Nanobody mutations at the surface of a Streptomyces I36 protein

An arginine on one strand of the target, a peptidase inhibitor family I36 protein from Streptomyces, is the most distinctive residue of this binding site. Its long, positively charged side chain can pair with acids and donate hydrogen bonds to backbone carbonyls. The binder is a nanobody. All structures and outcomes here are computed predictions of the interface, and none has been tested by experiment.

The target sequence is: MRPRDFASGDGSLAAADPCFEGSVHSGWFCAYSGEVYQGDALRWYACGKRSMPWGGYGSWINDQTPGTRATSYNGSGGVPYVTDAPYSYSRSYYWTPVWNIRNC

The starting nanobody is: EVQLVESGGGLVQPGGSLTLSCAASGFTFSNYYMAWYRQAPGKKRELVAGISTRGRTYYMDSVKGRFTISRDNAKNSVYLQMNSLRAEDTAVYYCAAISLAGSTDDQYWGQGTLVTVSS

The two are predicted to dock like this:
């Protein structure tokens, strides 16, 4: 039995966290520290740019408004990566070279 | 009101060990991603290790196998066990608390603790 199994109203946990284990709320961009939407997540609703606080293989989901694409900015000399527009995702994404992410 | 207080830094010989501690207050510690950064004189601050709210860890390549990050949510504390220390590990080490909510950086920093590795 996992610790979350004790909270039998787990739907309320998913509703409170807009990025919960890949169950992304409409309008949000989620970047996860683990693959397949596991671990902690950076969570964007409003447009902004955040430093990447982890490396290694993680994941992301783009469920933002239609046409909205996120950009991962690599270190000096690196080519930025631009996601597909919604609904888009990567189950495995290498975060180590990423300095910052801007969701729109 | 937010405070992060690092301790455990000092002078140590190459090959030695230190344990850094960071005591946190003024926020809900269990909701924050915690990290150790370091900055040597004349160099950019670099991410050394991080630990998620659920205990998932990240380490920069040069410290893997030598450093261990851990957290104790009951004590609002994060630790960095540093083994097999090298001269290149000499730096001021900073504890950081990173809110994962919001669209911009929301990070709190300690004042730092000095680690000197010298033969």
């Amino acid at each position: 039995m996992r610790p979350r199994d004790f909270a039998s109203g787990d739907g309320s946990l998913a509703a409170a966290d807009p990025c919960f284990e890949g169950s992304v709320h409409s309008g949000w961009f989620c970047a996860y520290s683990g693959e397949v939407y596991q671990g902690d997540a950076l969570r964007w609703y409003a447009c902004g740019k955040r430093s990447m606080p982890w490396g290694g293989y993680g994941s992301w989901i783009n469920d933002q408004t239609p046409g909205t694409r996120a950009t991962s900015y690599n270190g000096s000399g690196g080519v930025p990566y631009v996601t597909d527009a919604p609904y888009s995702y990567s189950r495995s994404y290498y975060w180590t070279p990423v300095w910052n992410i801007r969701n729109c | 009101e937010v405070q992060l207080v690092e301790s455990g830094g000092g002078l140590v010989q190459p090959g030695g060990s230190l344990t850094l501690s960071c005591a946190a207050s003024g926020f809900t510690f269990s909701n924050y991603y915690m990290a150790w950064y370091r900055q040597a004189p004349g160099k950019k601050r670099e991410l050394v290790a991080g630990i998620s709210t659920r205990g998932r860890t990240y380490y920069m390549d040069s410290v893997k196998g030598r450093f261990t990050i851990s957290r104790d949510n009951a004590k609002n504390s994060v630790y960095l066990q540093m083994n097999s220390l090298r001269a290149e590990d000499t730096a001021v080490y900073y504890c950081a608390a990173i809110s994962l909510a919001g669209s911009t950086d929301d990070q709190y920093w300690g004042q730092g603790t000095l680690v000197t590795v010298s033969s």

Numbering runs sequentially along each chain, not by an antibody scheme, and every mutation is in the binder. At the start, the binder's CDR3 loop meets that arginine, target R50, with backbone hydrogen bonds and a salt bridge from D105. Binder Y33, L47 and Y58 cover the target loop from P53 to G55, and binder T53 in CDR2 bonds to target D40. Each mutant is made from the best design so far, called the baseline, and is compared with it.

G102S with D105K, both in CDR3, is predicted to bind far worse. In the baseline, the G102 backbone bonds to target R50, while D105 pairs with R50 and hydrogen bonds to target S51. The mutant has no reliable docked structure. A lysine facing the arginine probably repels it, and serine may crowd the loop, but the two effects cannot be separated.

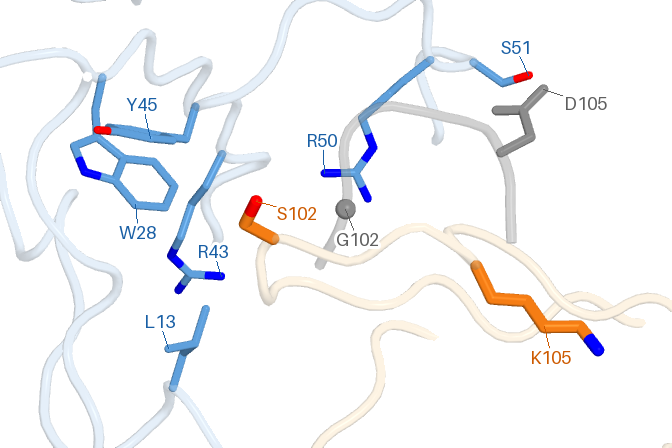
G102S and D105K are shown near target R43, R50 and S51, with old side chains gray, new ones orange and target residues blue. Throughout, dashed lines are the polar contacts of just the one model drawn; only those that persist from model to model count as bonds in the text.

Combining Y33F in CDR1 with S99P and D106N in CDR3 greatly reduces predicted binding, and the nanobody cannot be placed with confidence. Phenylalanine lacks the hydroxyl through which Y33 bonds to the backbone of target P53. Proline restricts the chain where the S99 backbone meets target R50, a residue that D106 only grazes. Either of the first two changes is a plausible cause.

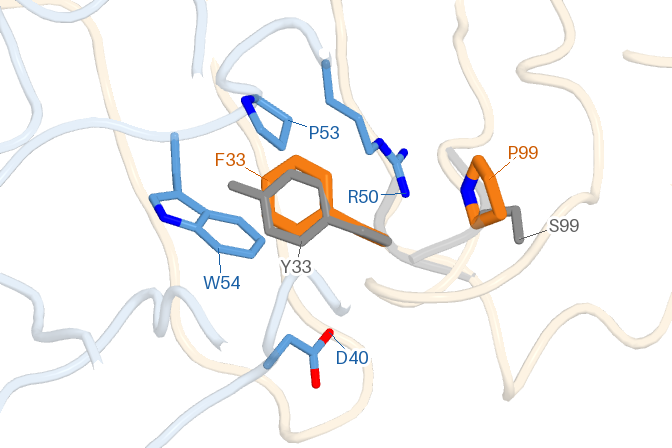
Y33F and S99P are laid onto the baseline pose beside target R50, P53 and W54.

Y33V alone has a strongly negative predicted effect. Besides making its hydrogen bond, the tyrosine rests against target P53 and W54, and proline and tryptophan rings are good partners for an aromatic side chain. Valine is short and has no hydroxyl. No dependable complex emerges, which suggests that a small hydrophobic residue cannot do this job.

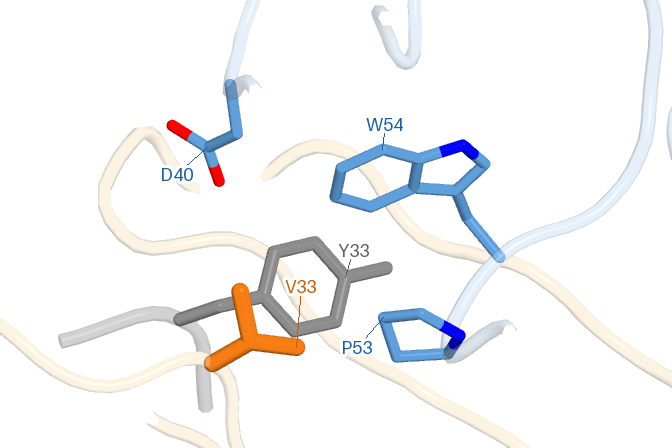
Y33V is shown with target D40, P53 and W54.

With A101D and Q107E in CDR3, predicted binding is improved. Q107 only brushes target S51, whereas E107 lies against it and hydrogen bonds to its side chain and backbone. D101 gives up the backbone bond that alanine makes to target R50 and touches R43 and R50 lightly. Elsewhere, binder R56 trades a bond to target S33 for a salt bridge with target D40, and a backbone bond from binder L100 moves from target R50 to R43. Added negative charge probably suits these arginines, although the gain cannot be assigned to either mutation. Both enter the baseline.

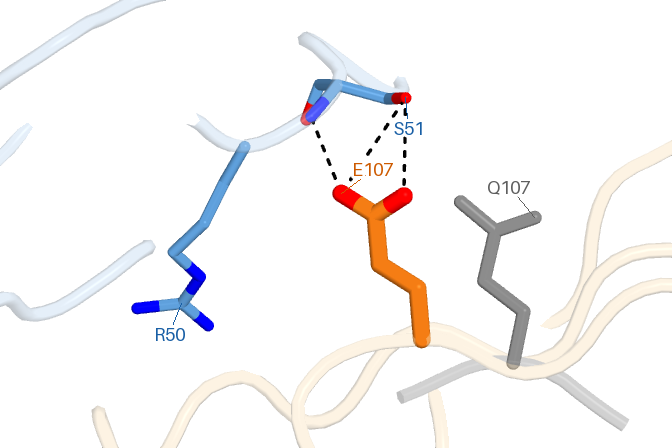
Q107E is shown beside target R50 and S51.

Y33R, joined by R54K and R56K in CDR2, is computed to be highly unfavorable and leaves the binding mode uncertain. The lysines preserve charge where R54 skims target G39 and D40 and where R56 pairs with D40. Y33R is the more drastic change, putting a flexible cation in place of the ring on target P53 and W54. Given the valine result, it is the likeliest cause.

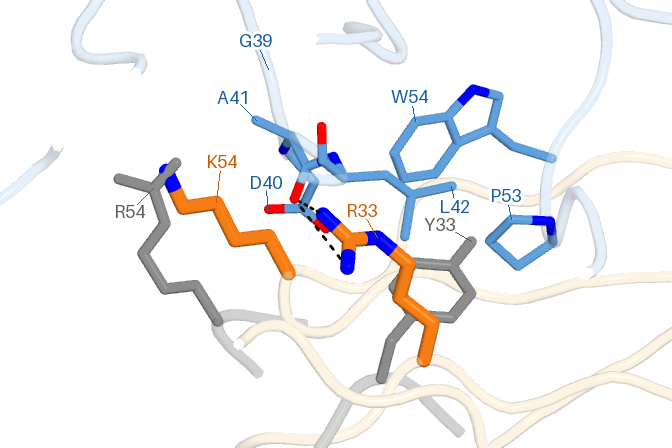
Y33R and R54K appear with target G39, D40, P53 and W54.

G102E with E107S sharply reduces predicted binding, and no convincing pose is found. In this baseline, G102 bonds backbone to backbone with target R43, a close approach that may leave no room for glutamate. Serine at 107 is uncharged and probably too short to keep the glutamate's bonds to target S51.

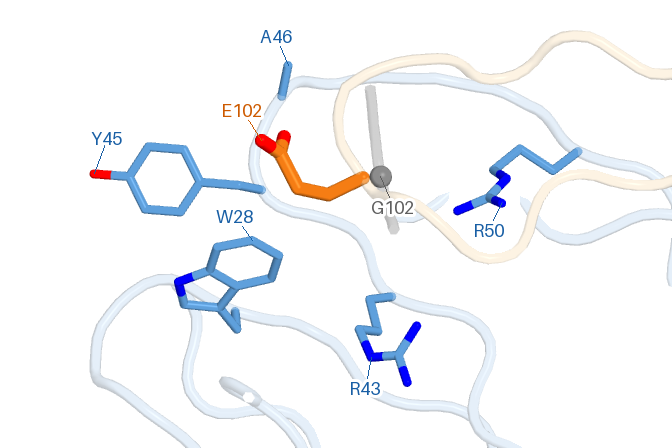
G102E is shown among target W28, R43, Y45, A46 and R50.

The single mutation D101N is predicted to bind much worse. Both residues make only glancing contact with target R43 and R50, so the contacts do not explain the result. Asparagine has nearly the shape of aspartate without its charge. The reasonable inference is that attraction to the arginines matters even without a direct salt bridge.

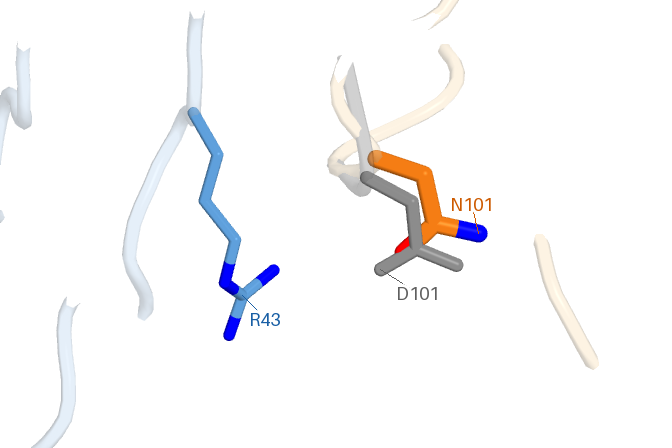
D101N is shown next to target R43.

The predicted effect of R56N, S99G and D106G together is positive. N56 loses the salt bridge to target D40, and position 99 keeps its backbone bond to target R50. Where D106 has no lasting contact, the G106 backbone now bonds to R50. Binder I98 also settles against R50, binder D101 against target R43, and binder S103 gains a bond to the backbone of target Y45, although binder L100 loses some contact with target A41 through R43. Glycine's flexibility may let CDR3 fit more closely. All three mutations are carried forward.

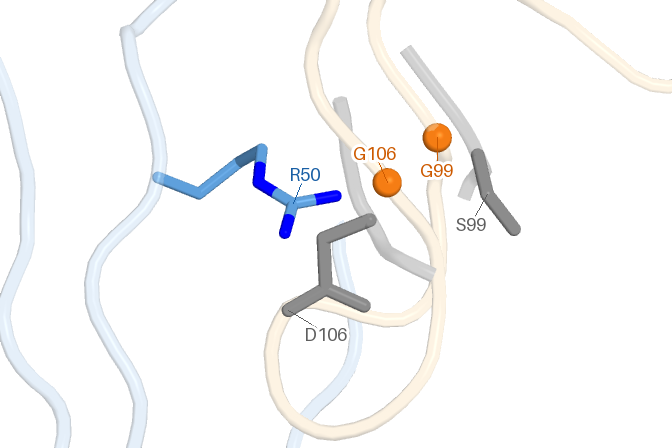
S99G and D106G are shown with target R50.

Introducing I98E, L100E and G106E into CDR3 is computed to be very unfavorable. In the baseline, I98 lies against target R50 and P53, while L100 and G106 make backbone bonds to target R43 and R50, respectively. The mutant has no trustworthy pose. Acids are apparently not welcome everywhere near the arginines, perhaps because partly burying a carboxylate is costly and neighboring acids repel one another.

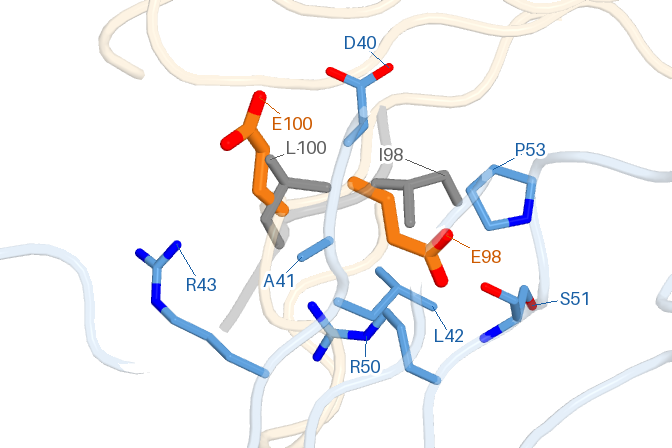
I98E and L100E are overlaid on the baseline pose near target A41, L42, R43, R50 and P53.

Predicted binding is greatly reduced by D101G. In the current baseline, the aspartate lies against target R43 and forms a salt bridge with it, while its backbone bonds to target R50. Glycine makes only a backbone bond to R43. The pose shifts, and binder I98, G102 and S103 lose contacts with target R50, R43 and Y45, respectively. The acid thus seems to help position the whole loop.

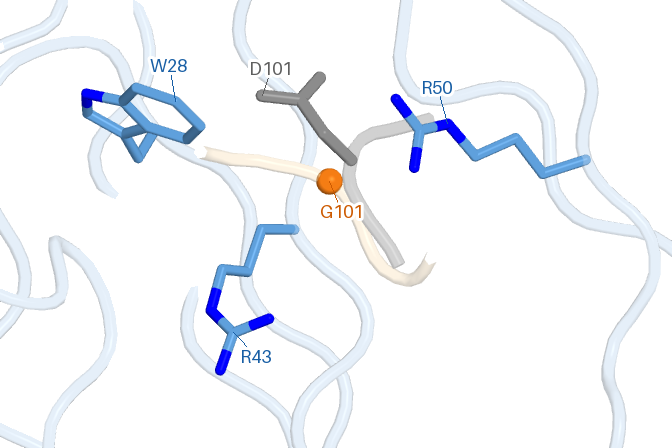
D101G is shown with target W28, R43 and R50.

The pair N56R and D101S is predicted to bind far worse. R56 leans on target G39 without recovering its salt bridge to D40. S101 cannot form the ion pair with target R43 and is left barely in contact, while binder I98, S103 and D105 each lose some hold on the target. Since asparagine and glycine also fare poorly at 101, the missing charge is the probable explanation.

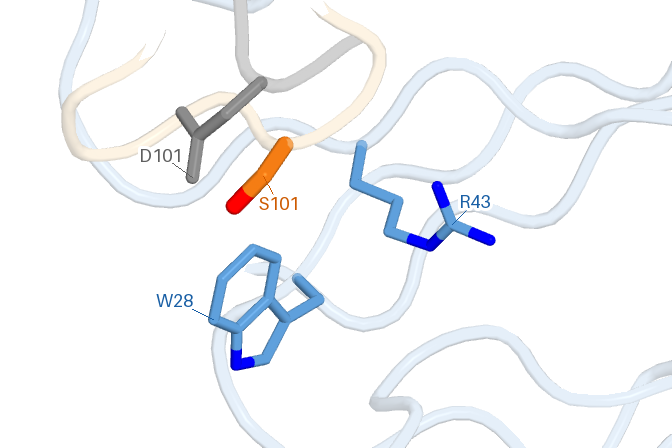
D101S is shown beside target W28 and R43.

G99S, which restores the starting residue, improves predicted binding. Either residue bonds to target R50 through its backbone, so the local contacts do not account for the gain. Farther away, binder R54 gains a bond to the backbone of target G39 and a salt bridge with D40, and binder L100 again meets target A41. Binder D101 loses its salt bridge to target R43, and binder D105 and G106 lose backbone bonds to R50. Serine may steady the loop, and it joins the baseline. A favorable group of mutations can evidently include a member that is better undone.

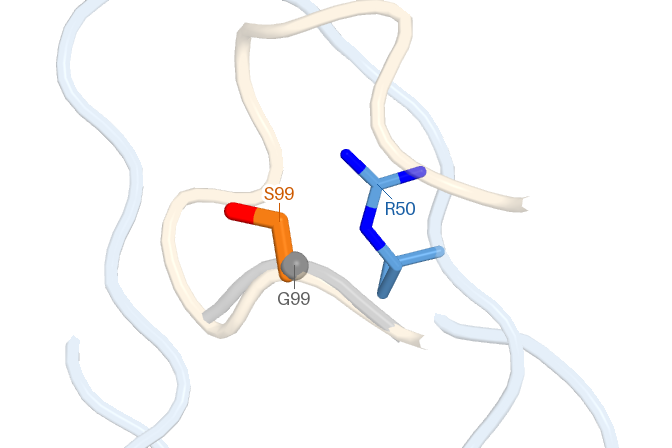
G99S is shown next to target R50.

R54H leaves predicted binding essentially unchanged. Histidine makes no persistent contact, so the arginine's bonds to target G39 and D40 disappear at little apparent cost. Exposed salt bridges often contribute little because water competes for both partners, and that may be the case here. The baseline keeps R54.

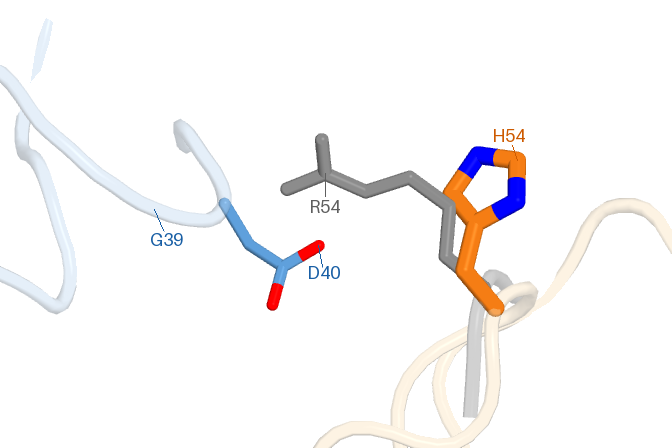
R54H is shown with target G39 and D40.

For L100K with E107Y, the predicted effect is strongly negative, and the model settles on no clear complex. L100 nestles against target A41, L42 and W54, a nonpolar patch that should suit lysine poorly. E107 by now forms a salt bridge with target R50 as well as its bonds to S51, and a bulky, neutral tyrosine cannot supply that charge. Either loss could be responsible.

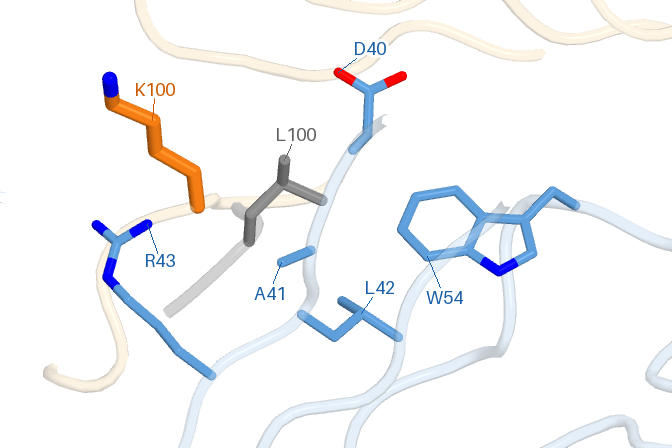
L100K is placed on the baseline pose among target A41, L42, R43 and W54.

G106D on its own is predicted to bind worse. Glycine and aspartate both merely graze target R50, so the contacts offer no explanation. The loop may prefer a backbone shape that glycine adopts easily, or an acid between binder D105 and E107 may concentrate too much charge. The result suggests that D106G contributes to the earlier gain.

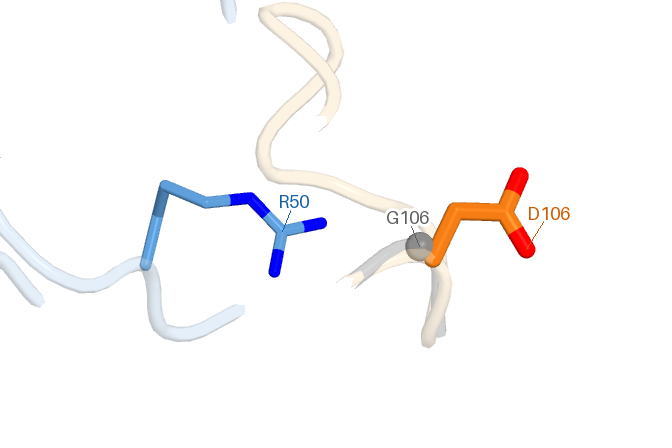
G106D is shown near target R50.

Together, S103G, T104S and G106D reduce predicted binding by a large margin. S103 sits against target A46 and hydrogen bonds to the backbone of Y45 and A46, whereas glycine only skims that loop. S104 retains the threonine's bonds to target R50, and binder R54 loses its bonds to target G39 and D40. The drop is larger than for G106D alone, and the missing hydroxyl at 103 is the most plausible reason.

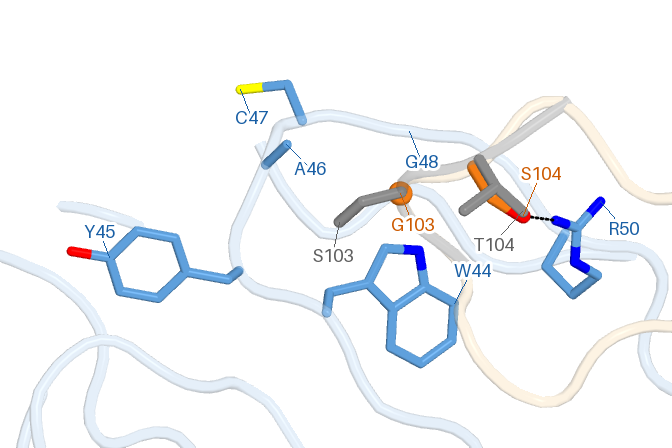
S103G and T104S are shown with target W44 through G48 and R50.

G102P combined with G106D is computed to be highly unfavorable, with no well-defined docking. The G102 backbone bonds to target R43 and W44, while G106 hardly reaches target R50. Proline has no amide hydrogen to donate and allows few backbone angles. Because G106D alone costs less, the further loss points to the proline.

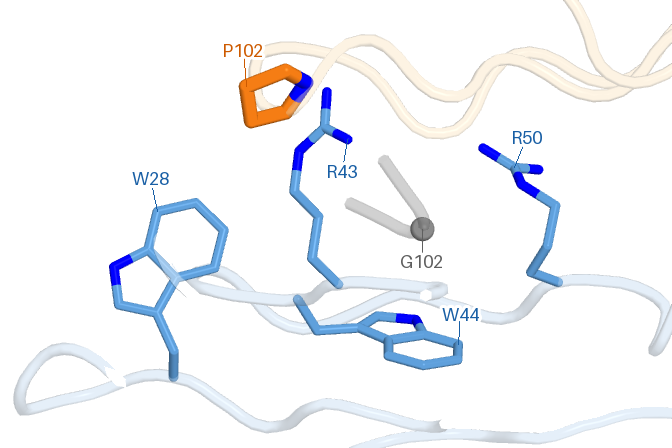
G102P is laid onto the baseline pose beside target W28, R43, W44 and R50.

A mutant carrying S52N and R54Y in CDR2 and G102R in CDR3 is predicted to bind much worse and cannot be reliably positioned. S52 has only marginal contact with target D40, and the histidine mutant suggests that the bonds from R54 to target G39 and D40 are dispensable. Suspicion therefore falls on G102R, which brings bulk and positive charge up to target R43, though the larger CDR2 residues may contribute.

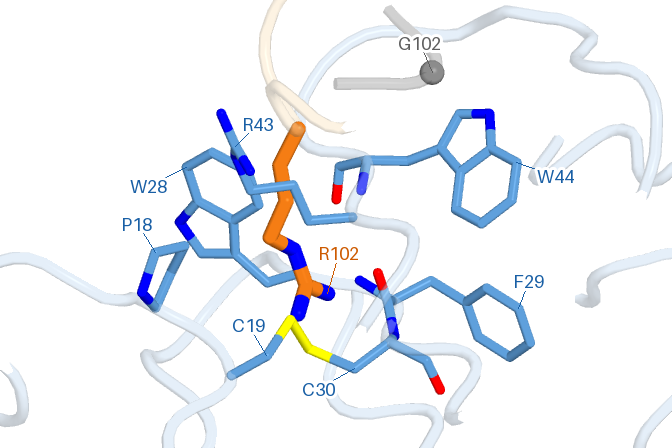
G102R is shown among target W28, F29, C30, R43 and W44.

The best design overall is the baseline reached with G99S. It differs from the start by R56N, A101D, D106G and Q107E, is predicted to bind far better, and has a confidently modelled interface.

Its sequence is: EVQLVESGGGLVQPGGSLTLSCAASGFTFSNYYMAWYRQAPGKKRELVAGISTRGNTYYMDSVKGRFTISRDNAKNSVYLQMNSLRAEDTAVYYCAAISLDGSTDGEYWGQGTLVTVSS

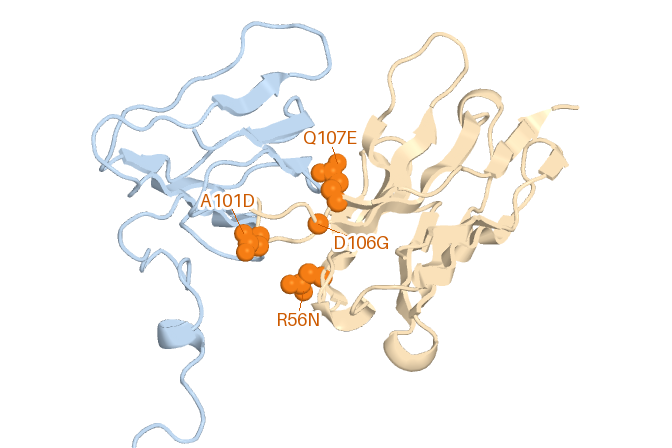
The whole final complex is shown with the target pale blue, the binder pale orange and the side chains that differ from the start as orange spheres.

The predictions favor a binder whose CDR3 runs its backbone close to target R43 and R50 and places acids at particular points: aspartate at 101 beside R43, and glutamate at 107 against R50 and S51. Small residues appear to support this fit, with serine at 99, glycine at 106, serine at 103 for the backbone of target Y45 and A46, and a hydroxyl at 104 for R50. Glycine also looks best at 102, although every replacement there comes with other mutations.

Nonpolar contact completes the modelled interface. Binder Y33 supplies a ring and a hydroxyl at target P53 and W54, with binder L47, Y58 and I98 around the same loop, while binder L100 covers target A41, L42 and W54. Salt bridges from binder positions 54 and 56 to target D40 seem optional. The predictions argue against removing the ring at 33, neutralizing the acids at 101 or 107, crowding position 102, putting aspartate at 106, or placing charges at the hydrophobic positions 98 and 100.